Scientist: The target is a PD-(D/E)XK nuclease superfamily protein from Halanaerobium, with this sequence: MTEAEMVKICYDKFKVNNNYKNIIREVPFLSRSIDMVLVTHKNEIVSIEFKLKNWKQAIKQALDHKNGADRAYICMPEPPTGFNKLFIEELKERGIGLIEFNPADDAINFIIEAEKNDNRWFPNINSLKDIVNRIANKKIFAI

The starting minibinder is: QPVYYDFRKGPGPKEARKEIYIVQLESLMRNLREVIEKGGPPSDAIRIIDKILEVYDQLVKLQ

The predicted pose of the binder on its target:
Amino acid sequence: MTEAEMVKICYDKFKVNNNYKNIIREVPFLSRSIDMVLVTHKNEIVSIEFKLKNWKQAIKQALDHKNGADRAYICMPEPPTGFNKLFIEELKERGIGLIEFNPADDAINFIIEAEKNDNRWFPNINSLKDIVNRIANKKIFAI
Amino acid sequence: QPVYYDFRKGPGPKEARKEIYIVQLESLMRNLREVIEKGGPPSDAIRIIDKILEVYDQLVKLQ
Repeated sequence: MTEAEMVKICYDKFKVNNNYKNIIREVPFLSRSIDMVLVTHKNEIVSIEFKLKNWKQAIKQALDHKNGADRAYICMPEPPTGFNKLFIEELKERGIGLIEFNPADDAINFIIEAEKNDNRWFPNINSLKDIVNRIANKKIFAI
Repeated sequence: QPVYYDFRKGPGPKEARKEIYIVQLESLMRNLREVIEKGGPPSDAIRIIDKILEVYDQLVKLQ
């Protein structure tokens, strides 16, 4: 299974559960692209980084997302040996959430809740918020 | 019903990315002006300038 296939399956599941008013993929943010952004009905911006294996890189990317997102998640399939203890410890220490993807039945489970990012420096939040608002208000990119 | 968008699709991914980078630059420039007007610390202004340069570099690479 490829990363792109996992992203598509998760997108389709997020679409049908109606918990989000916007779902945006591959969002340009600073020098990066965020794999997926979810916008809640309370206007919380939730980022998700998808990785199949490399949890160290996933944390690095999710920390970059915390510059602008209210909550940051990583979505990964559980390895045969289970999730690395250091990975779980880093997630909890940094307030990054974890979504487990099960490739056998395409189930997704939120197994660690992301902490609300208490950004002390509002310009990063405002920049991502402006991007999300542009996409949501114009709908010109949805064609 | 959520609004879906995927920057890999639509009427040209480069043009869509350019527009979003321009939105980011506008937002960052507004924030820079606000920090200066409110007498914020110079370190905050420098951080915003660094992010402006970061986004500008991305926009130039799309050319």

Colleague: Every structure and outcome here is a computational prediction, not an assay measurement.

Scientist: The first candidate changes the binder's F to Q at position 7 and Q to S at position 58. F7 lies against the target's I24, E26, V27, P28 and I135, and Q58 against its S31. How does binding compare?

Colleague: It is predicted to be weaker, with no reliable placement on the target. Losing a ring from a largely hydrophobic patch may hurt, but either substitution could be responsible. The starting design remains our template.

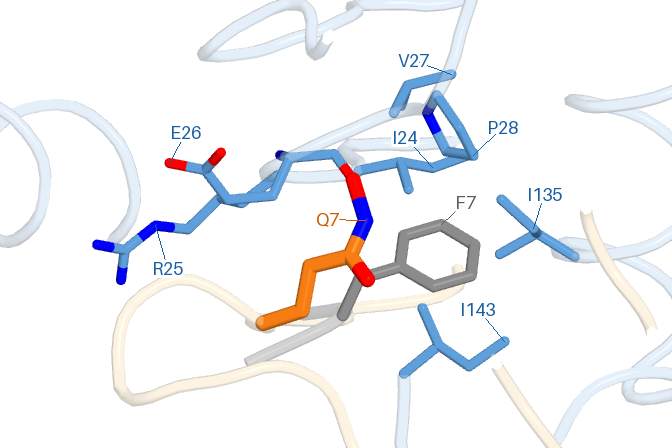
F to Q at position 7 near the target's I24, P28 and I135, with the old side chain gray, the new one orange and target residues blue. Each close-up shows one of several predicted models, with close polar atoms joined by dashes; the text goes by what most predictions agree on, which may be fewer bonds.

Scientist: Does F to Y at position 7, with R to N at position 30, sacrifice strength? R30 only grazes the target's D130.

Colleague: Yes, the predicted strength falls, and the pose is again uncertain. The added hydroxyl or the lost charge could be the cause.

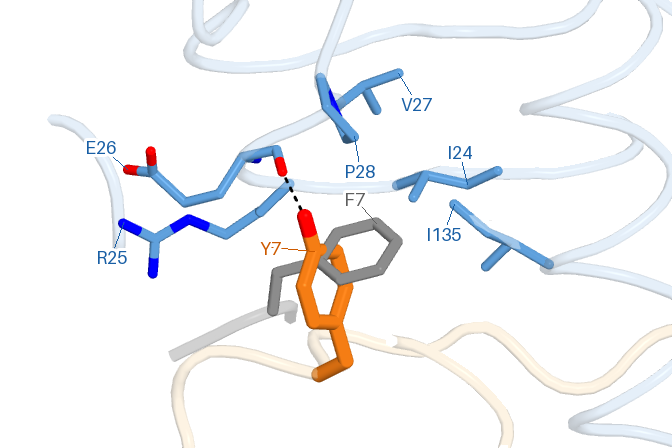
F to Y at position 7, beside the target's I24, P28 and I135.

Scientist: What would you anticipate from V to A at position 23 with R to A at position 30? V23, in the first helix, rests on the target's D130 and R134.

Colleague: A predicted decline, also without a dependable pose. Both side chains shrink, perhaps leaving that helix too little contact.

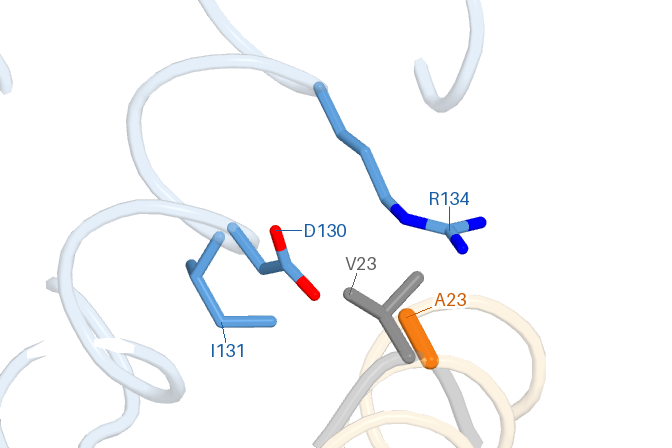
V to A at position 23, facing the target's D130, I131 and R134.

Scientist: What is the impact of P to E at position 2 with F to M at position 7? P2 brushes the target around K21.

Colleague: Negligible, by prediction, so the template stays. E2 hydrogen-bonds through backbone to the target's N22, and M7 reaches its F141, but the binder's V3 loses backbone pairing with K21. Gains and losses may cancel.

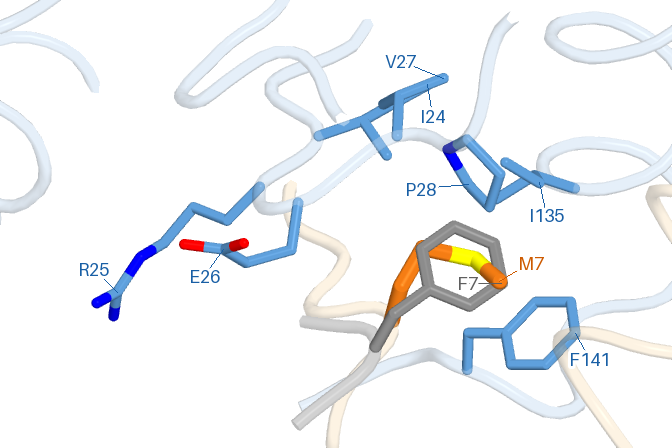
F to M at position 7, near the target's P28, I135 and F141.

Scientist: Take Y to V at position 5, again with F to M at position 7. Y5 pairs its backbone with the target's I23 and R25 and touches I135 and F141. How does that bind?

Colleague: More tightly in the prediction, and it becomes the template. V5 keeps those contacts and adds the target's I24 and Y11, while M7 holds the backbone bond to R25. Valine suits strands and methionine is flexible, so together they may fit better than two rings.

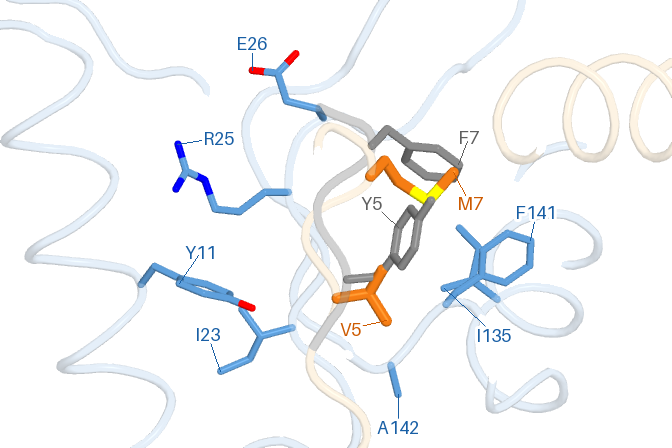
Y to V at position 5 and F to M at position 7, by the target's I23, R25, I135 and F141.

Scientist: Does G to V at position 10 cost any strength? This loop glycine hardly reaches the target's I143.

Colleague: No, predicted strength improves, and we carry it forward. V10 settles against the target's F141, probably covering hydrophobic surface that glycine cannot.

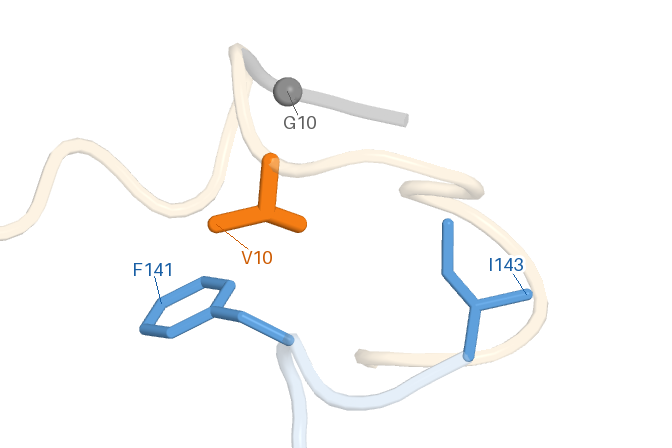
G to V at position 10, beside the target's F141 and I143.

Scientist: And R to Y at position 30? In this template, R30 forms a salt bridge with the target's D130.

Colleague: I'd expect a decline. Y30 finds no lasting contact, and the binder's E19 also loses its salt bridge to the target's R134. Charge pairing along this helix appears to matter.

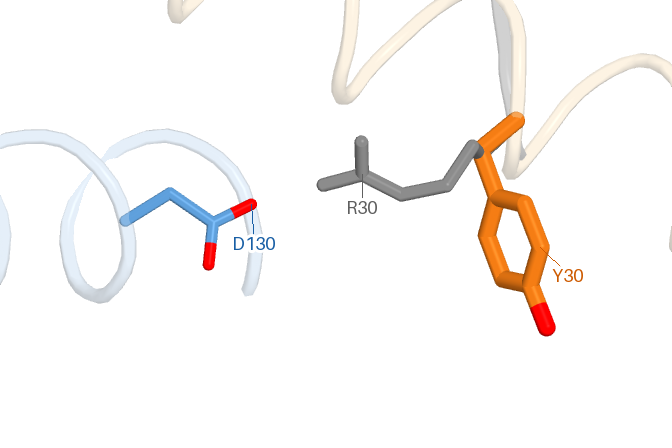
R to Y at position 30, opposite the target's D130.

Scientist: How would you describe the impact of M to Q at position 7? Besides its backbone bond, M7 touches the target's E26 and I135.

Colleague: Strongly negative, most likely, and no trustworthy pose emerges. Glutamine is similar in size, so its polarity is the probable problem beside I135.

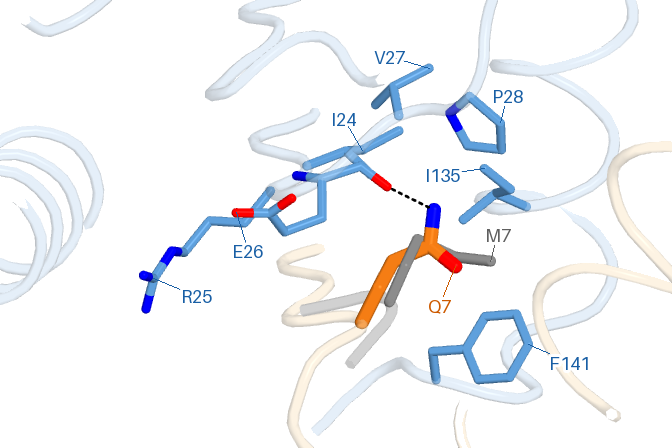
M to Q at position 7, near the target's E26, I135 and F141.

Scientist: How does M to W at that same position compare with the template?

Colleague: It is predicted to bind far more weakly. W7 adds contacts with the target's P28 and I140, but the binder's Y21 leaves P28 and its R30 loses the salt bridge. The bulky ring may displace the first helix.

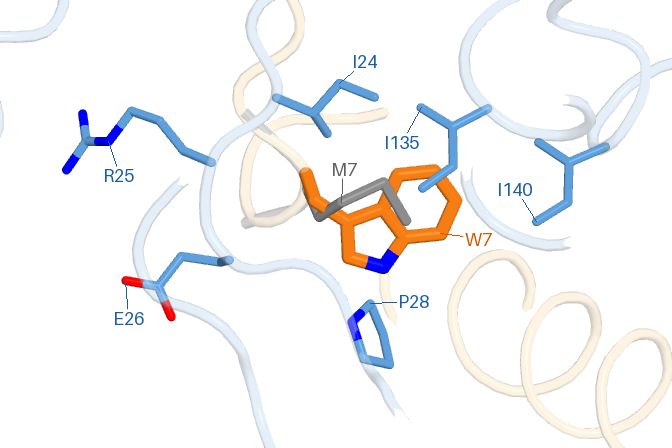
M to W at position 7, by the target's P28, I135 and I140.

Scientist: Is strength sacrificed by E to D at position 54? E54, in the second helix, hydrogen-bonds to both the backbone and side chain of the target's S31.

Colleague: Yes, by prediction. D54 keeps the charge but makes no consistent contact. Being one carbon shorter, it presumably cannot reach.

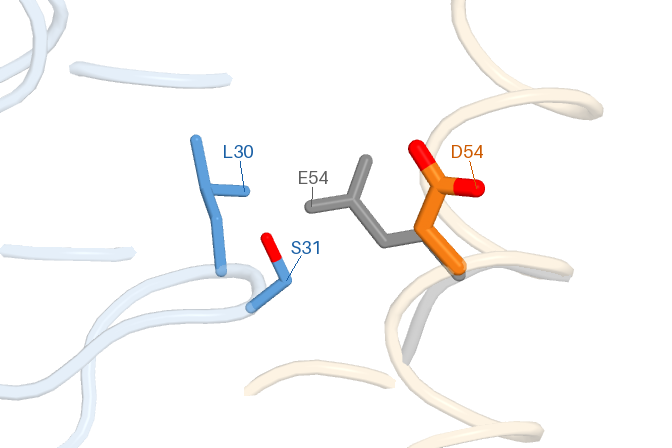
E to D at position 54, near the target's L30 and S31.

Scientist: What do you anticipate from N to S at position 31 with K to Q at position 51? N31 touches the target's F122 and P123 and hydrogen-bonds to N126, while K51 lies on its L30 and W121.

Colleague: A large predicted improvement, giving a new template. The binder's S31 still touches F122 and P123 but drops the hydrogen bond. Q51 keeps L30, leaves W121 and hydrogen-bonds to the target's N124. The smaller side chains may let both helices sit closer, though this candidate cannot divide the credit.

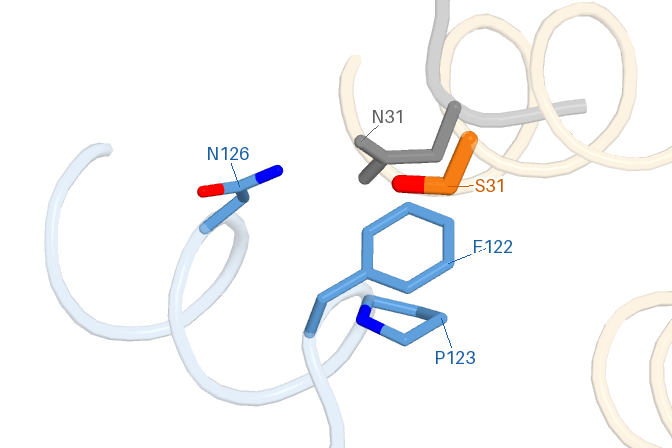
N to S at position 31, beside the target's F122, P123 and N126.

Scientist: What about V to I at position 10 with L to F at position 28? V10 sits on the target's F141, and L28 skims its P123, N124 and S127.

Colleague: The predicted impact is negligible, so neither is kept. F28 meets the target's L30, P123 and S127, while I10 slips off F141. One may offset the other.

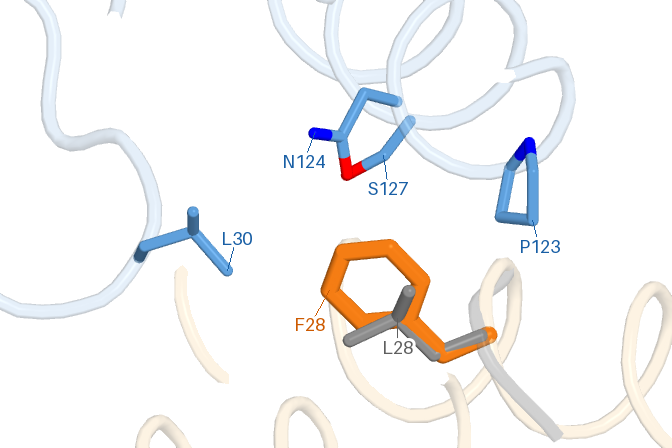
L to F at position 28, near the target's L30, P123 and S127.

Scientist: How does V to Y at position 23, with E to S at position 54, compare? V23 contacts the target's D130, I131 and R134, and E54 holds its S31.

Colleague: Modelled binding is much weaker. Y23 gains a hydrogen bond to D130, but S54 loses the one to the target's backbone, and neighboring contacts shift. Crowding at 23 or short reach at 54 could explain it.

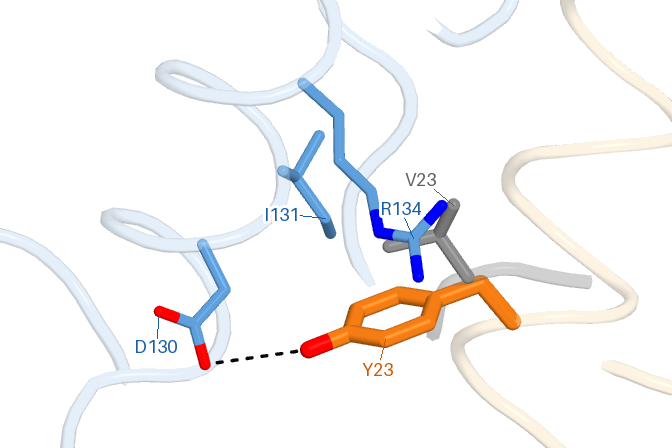
V to Y at position 23, against the target's D130, I131 and R134.

Scientist: Does Q to M at position 51 give up strength? Q51 touches the target's L30 and bonds to N124.

Colleague: No, predicted strength is preserved, and the template keeps Q51. M51 trades the hydrogen bond for contact with the target's W121, so that bond seems replaceable.

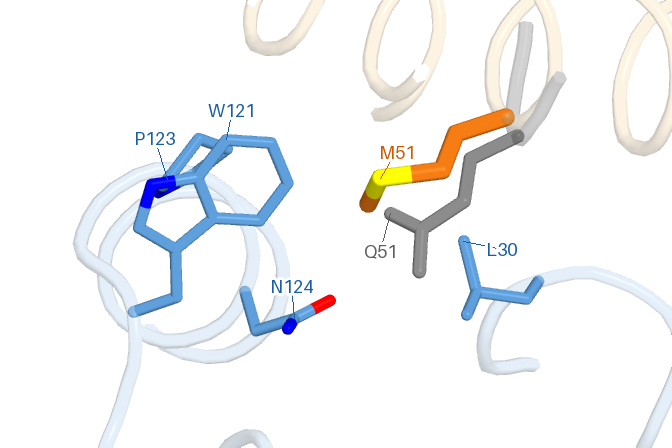
Q to M at position 51, among the target's L30, W121 and N124.

Scientist: What would follow from M to F at position 7 with Q to F at position 51? M7 currently touches the target's E26, I135 and F141, and Q51 its L30 and N124.

Colleague: A steep predicted decline. F7 adds the target's P28, and F51 swaps N124 for W121, much as methionine does. The contacts don't explain the drop, though either rigid ring might fit poorly.

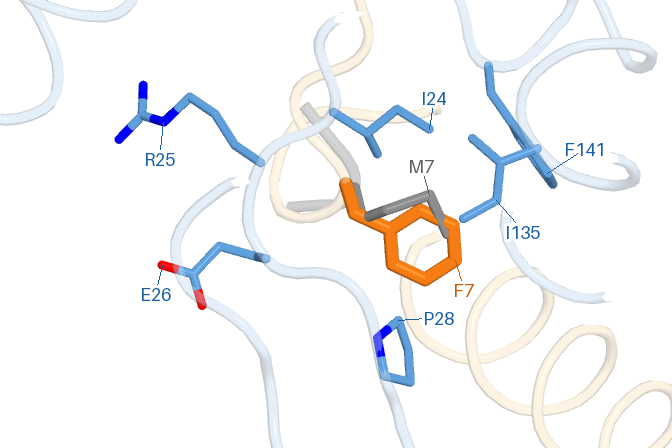
M to F at position 7, near the target's P28, I135 and F141.

Scientist: What is the impact of S to N at position 31? That serine rests on the target's F122 and P123.

Colleague: Negative, most likely, although N31 regains its hydrogen bond to the target's N126. This suggests that serine contributes to the earlier paired gain, perhaps because small size matters more here than that bond.

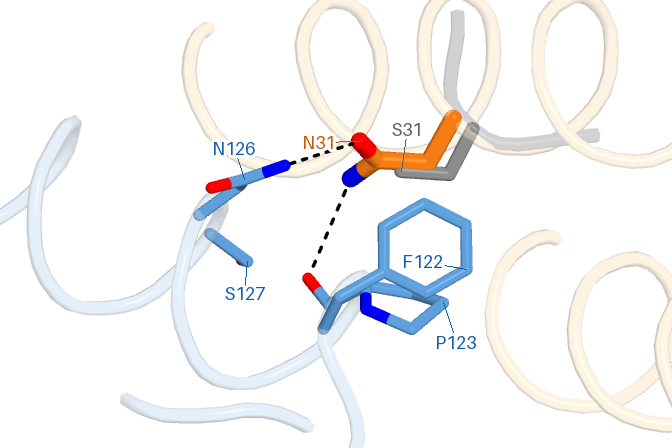
S to N at position 31, by the target's F122, P123 and N126.

Scientist: Which design is best overall?

Colleague: The template carrying V5, M7, V10, S31 and Q51. It has a confidently modelled interface and far better predicted binding than the start: QPVYVDMRKVPGPKEARKEIYIVQLESLMRSLREVIEKGGPPSDAIRIIDQILEVYDQLVKLQ

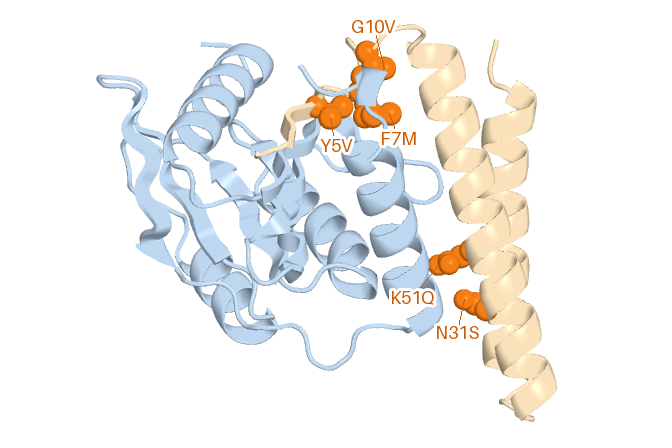
The whole final complex, with the target pale blue, the binder pale orange and side chains that differ from the start as orange spheres.

Scientist: So what does this target want from a binder?

Colleague: The predictions favor backbone pairing from binder positions 3, 5 and 7 to the target's K21, I23 and R25, with modest hydrophobic side chains at 5, 7 and 10 covering its I135 and F141. Position 7 does best with methionine and poorly with polar glutamine or bulky tryptophan.

Along the first helix, they favor keeping I20 and V23 against the target's I131, salt bridges from E19 and R30 to its R134 and D130, and a small serine at 31. In the second, flexible glutamine or methionine suits 51, and 54 needs glutamate's reach to the target's S31. Avoid shortening that glutamate or replacing R30 with tyrosine, and don't assume that an extra ring or hydrogen bond improves predicted binding.